# Side-chain swaps in a minibinder against a DUF4440 domain-containing protein

The target is a DUF4440 domain-containing protein from Gammaproteobacteria bacterium.

Target sequence: MEIQNKTLKQILEVNRAFYEAFANGDFLTVKQTWSRSHQISVIHPGSVPLHGSKAVMTSWEIILENSGSSDIRCINERVYLTGESAYVVCNEVFPEGQLVATNIFVIESGVWRMVHHQAGPCPDSGQGDEPPDNENLSNESPQGSSTLLH

Starting binder: SMYAYVERGKRFLRENLKGKPKKEVKEEFEKLAEELIEEFKAEGSDRVEELRRELRQALFIFLRFGP

Every structure and outcome here is a computational prediction, untested by experiment.

## 1. R53K/F60H/R64K

This mutant scores far below the starting design, which remains the parent. In the parent's third helix, R53 and R64 form salt bridges with target D124 and E96, while F60 lies against target F94, E96, G97 and L99. The lysines keep the charge, but histidine is smaller and more polar than phenylalanine. The mutant has no reliable placement, and the swaps cannot be judged separately.

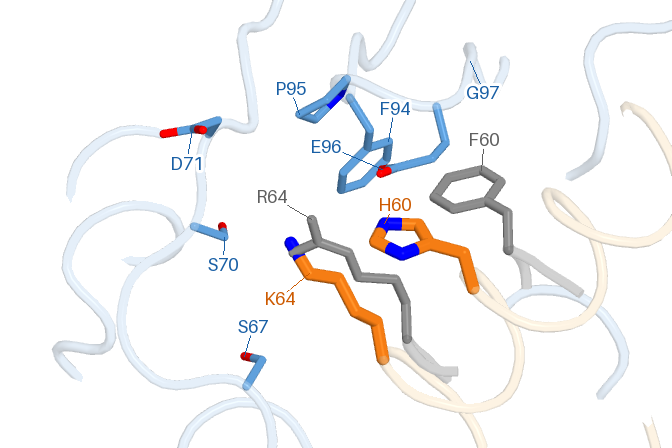
R64K and F60H near target F94, E96 and G97, with old side chains gray, new ones orange and target residues blue. Each close-up shows one of several predicted models, with close polar atoms joined by dashes; the text follows the consensus of the predictions, so the two can differ.

## 2. Q57F/F60M/R64Y

Predicted affinity is higher, and this mutant becomes the parent. Binder position 57 trades a hydrogen bond to the target's Q98 backbone for nonpolar contact with P45 and L99, still touching P121. M60 retains target F94, G97 and L99. Y64 replaces the E96 salt bridge with a hydrogen bond and reaches target S67 and S70. The binder also shifts, so the gain belongs to the set as a whole.

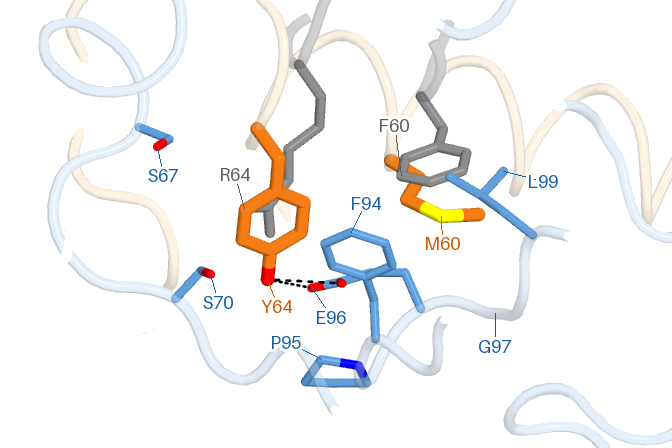
R64Y and F60M beside target S67, S70, F94, E96 and L99.

## 3. F65L

The leucine mutant is a poorer predicted binder and is set aside. From the loop after helix 3, binder F65 contacts target F22, P45, I63, F94 and L99. Leucine keeps only P45 and I63, suggesting that this hydrophobic pocket suits a larger, aromatic side chain.

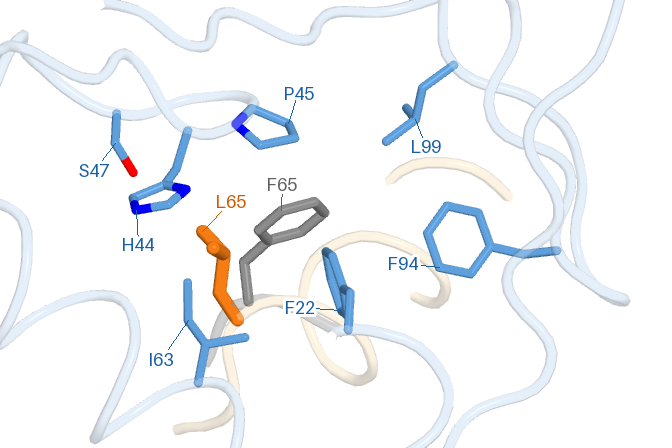
F65L among target F22, P45, I63, F94 and L99.

## 4. K26R

This swap is predicted to be tolerated, with no clear gain, so the parent keeps K26. In helix 2, arginine turns a simple contact with target E96 into a salt bridge. The pose shifts and binder K22 loses a hydrogen bond to the target's S69 backbone, which may offset any benefit.

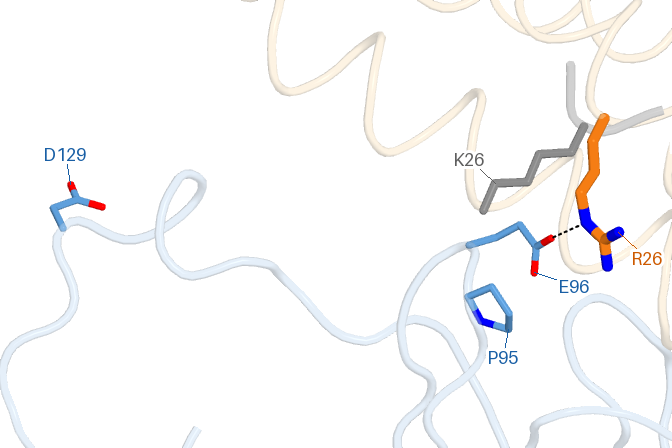
K26R near target P95, E96 and D129.

## 5. R52E/F57W/Y64F

Predicted affinity is far lower, and the parent stands. Binder R52 has no stable target contact, though glutamate reverses its charge. Tryptophan adds bulk where F57 meets target P45, L99 and P121, and F64 lacks the hydroxyl for bonding to target E96. With no dependable model of the complex, the cause stays open.

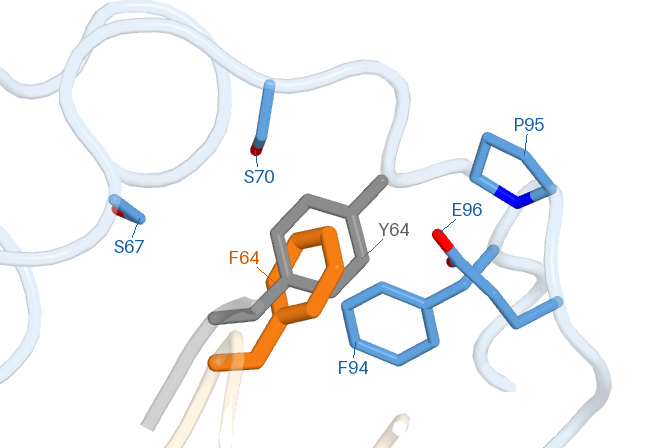
Y64F beside target S67, S70, F94 and E96.

## 6. F57Q/M60F/Y64M

This combination is predicted to be severely damaging and is dropped. It restores the starting residues at binder positions 57 and 60, leaving M64 as the only difference from the starting design. That design docks convincingly and this one does not. Position 64 therefore seems important, perhaps because methionine cannot offer target E96 the polar partner that arginine or tyrosine does.

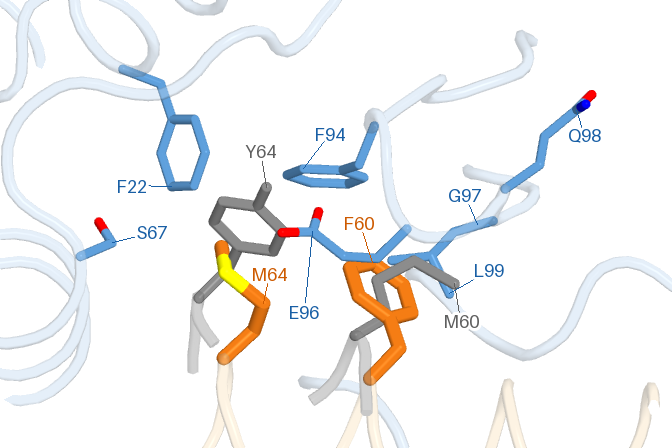
Y64M and M60F near target F94, E96, G97 and L99.

## 7. R56Q/L59W/Y64L

The mutant scores far below the parent and is not kept. All three original residues sit in helix 3 and touch target E96. The swaps remove a positive charge, add a bulky ring and take away a hydrogen bond donor around that acidic side chain. Any of these could explain why no convincing complex emerges.

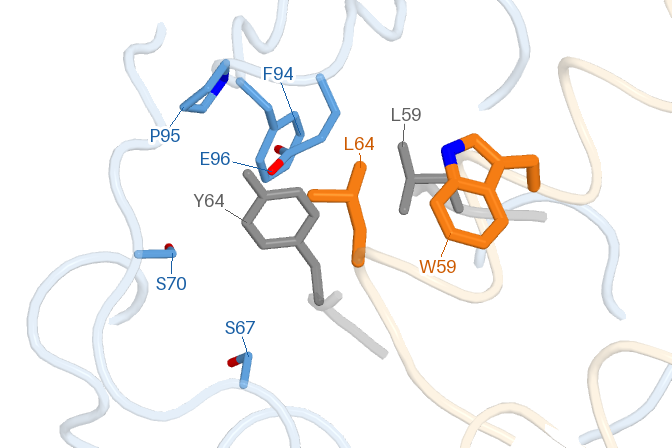
Y64L and L59W near target S67, F94 and E96.

## 8. G66A

Alanine makes a better predicted binder, and the swap is carried forward. In the binder's terminal loop, G66 only grazes target N66. After the swap the pose shifts, and the backbones of binder A66 and P67 both hydrogen-bond to N66. Alanine is less flexible than glycine and may hold the loop in a suitable shape.

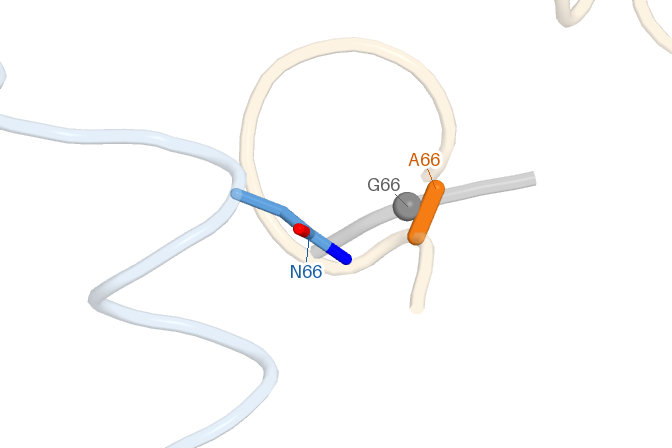
G66A next to target N66.

## 9. F65M

Methionine scores far below phenylalanine, so F65 stays. The parent's ring nestles among target F22, P45, F94 and L99, whereas the mutant cannot be placed with confidence. As with leucine, hydrophobicity alone appears insufficient without a flat, rigid ring.

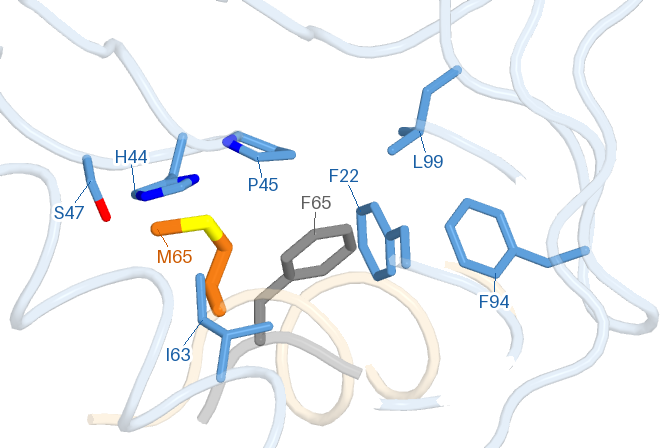
F65M near target F22, P45, F94 and L99.

## 10. L63N

Predicted affinity is much lower with asparagine, and the parent is unchanged. Binder L63 touches only target E96, which hardly explains the loss of a credible docking arrangement. Asparagine is polar and a weaker helix former, so it may unsettle the end of helix 3.

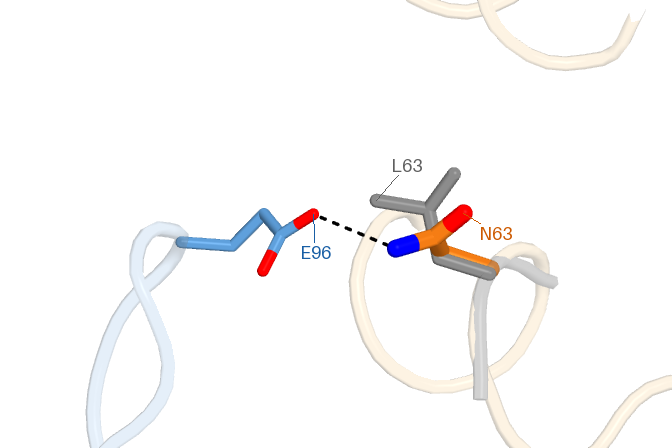
L63N beside target E96.

## 11. K22R/M60V/I61N

This mutant is a poorer predicted binder and goes no further. Binder position 22 stays marginal, brushing target N66 instead of S67. The shorter V60 loses target Q98, while N61 adds a hydrogen bond to the target's P45 backbone. The pose shifts, and binder F57 leaves target G46. The new bond may not repay the loss of nonpolar bulk, but no swap is isolated.

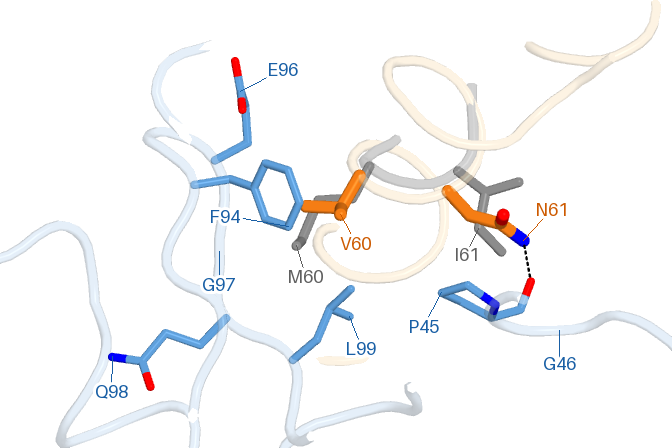
M60V and I61N near target P45, G46, F94, Q98 and L99.

## 12. Y3L

The mutant scores about level with the parent, which retains Y3. Neither tyrosine nor leucine makes lasting target contact from this position in helix 1, consistent with the neutral result.

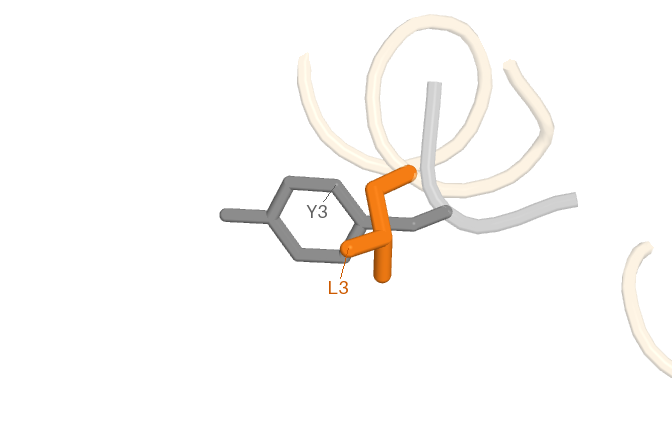
Y3L, with no target residue close enough to draw.

## 13. L63K/F65Q/P67E

These swaps are predicted to be highly damaging and are discarded. In the parent, L63 touches target E96, F65 occupies the hydrophobic pocket, and the P67 backbone bonds to target N66. All become polar or charged, and the predicted docking is no longer trustworthy. Losing the ring at 65 is a plausible cause, though the other swaps may contribute.

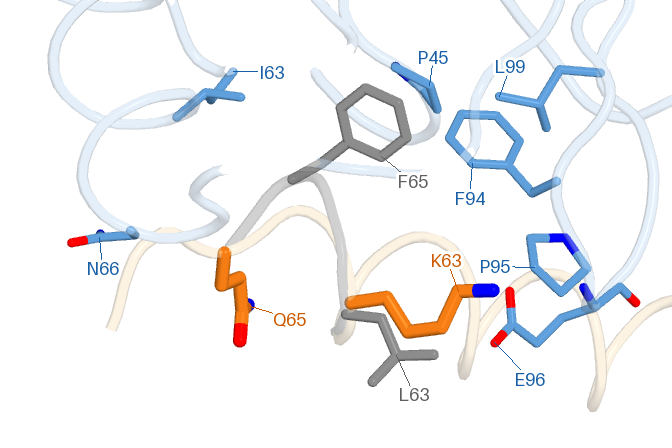
F65Q and L63K laid onto the parent's pose, near target P45, I63, F94, E96 and L99.

## 14. F65Y

Tyrosine scores above phenylalanine, making this mutant the new parent. Binder Y65 keeps target F22, P45 and L99, gives up F94, and adds H44, W60 and I63. It also hydrogen-bonds to target E92 and H117. The pocket thus seems to reward a ring with a polar tip, even though binder M60 loses touch with target F94 and L99.

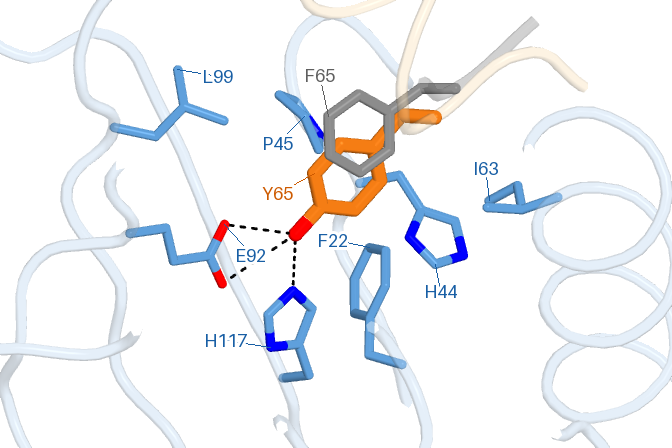
F65Y among target F22, H44, P45, E92, L99 and H117.

## 15. Y65A

The alanine mutant is a far poorer predicted binder, so Y65 remains. A methyl group can neither fill the pocket nor bond to target E92 and H117. The mutant finds no well-defined position on the target, supporting a role for this residue as an anchor.

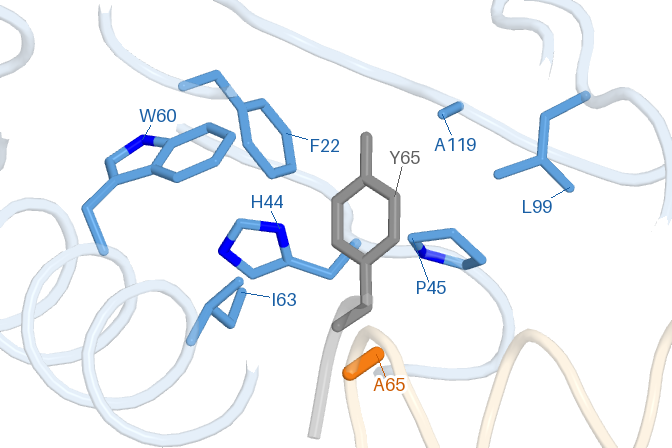
Y65A near target F22, H44, P45, W60 and L99.

## 16. E30Y

Predicted affinity is essentially unchanged, and the swap is not adopted. Binder E30, in helix 2, has no persistent target contact. In the mutant, both Y30 and binder R56 touch L148 near the target's C terminus, while Y65 loses target I63. The added peripheral contact apparently brings little.

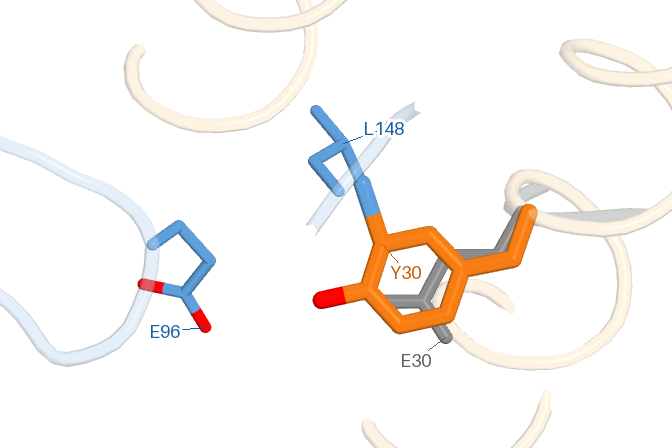
E30Y near target E96 and L148.

## 17. R56P

Proline is predicted to be strongly damaging, and the parent keeps R56. The arginine lies against target E96 and forms a salt bridge with target D124, while proline holds no steady contact. Proline also lacks the backbone NH that a helix needs, so distortion of helix 3 may compound the lost interactions.

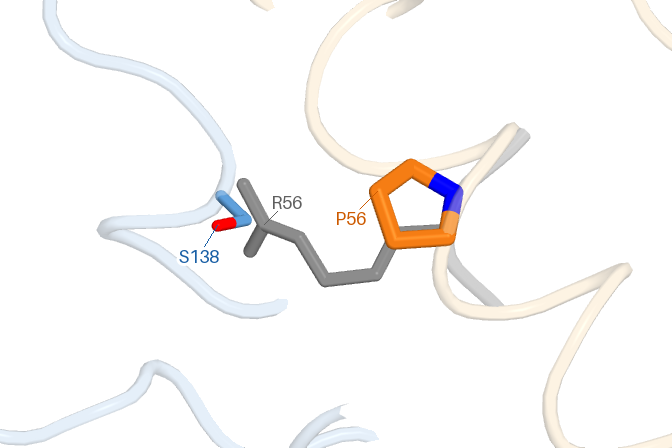
R56P, with the old binder laid onto the new pose and target S138 drawn.

## The final design and what the target favors

The best design is the mutant from trial 14, carrying Q57F/F60M/R64Y/F65Y/G66A. It scores far above the starting design, and its interface is predicted with confidence.

Final binder: SMYAYVERGKRFLRENLKGKPKKEVKEEFEKLAEELIEEFKAEGSDRVEELRRELRFALMIFLYYAP

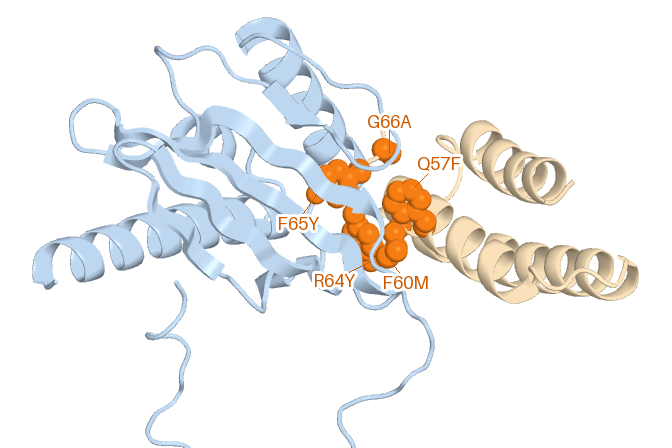
The final complex, with the target pale blue, the binder pale orange and side chains that differ from the start as orange spheres.

The predictions favor an interface carried by the binder's third helix and terminal loop. The clearest preference is for tyrosine at 65, with its ring among target F22, H44, P45, W60, I63 and L99 and its hydroxyl reaching E92 and H117. Beside it, alanine is preferred to glycine at 66, where the loop backbone meets target N66.

Along the helix, nonpolar F57, M60 and I61 cover the target surface around P45, G97, L99 and P121, although their individual contributions are unresolved. The acidic target residues appear to suit donors and positive charges: binder Y64 and K26 for E96, and R56 for D124.

The predictions argue against nonaromatic residues at binder position 65, asparagine at 63 and proline at 56. Every mutant that replaces Y64 also fares much worse, though always alongside other swaps. The changes tried at binder positions 3 and 30 offer no clear predicted gain.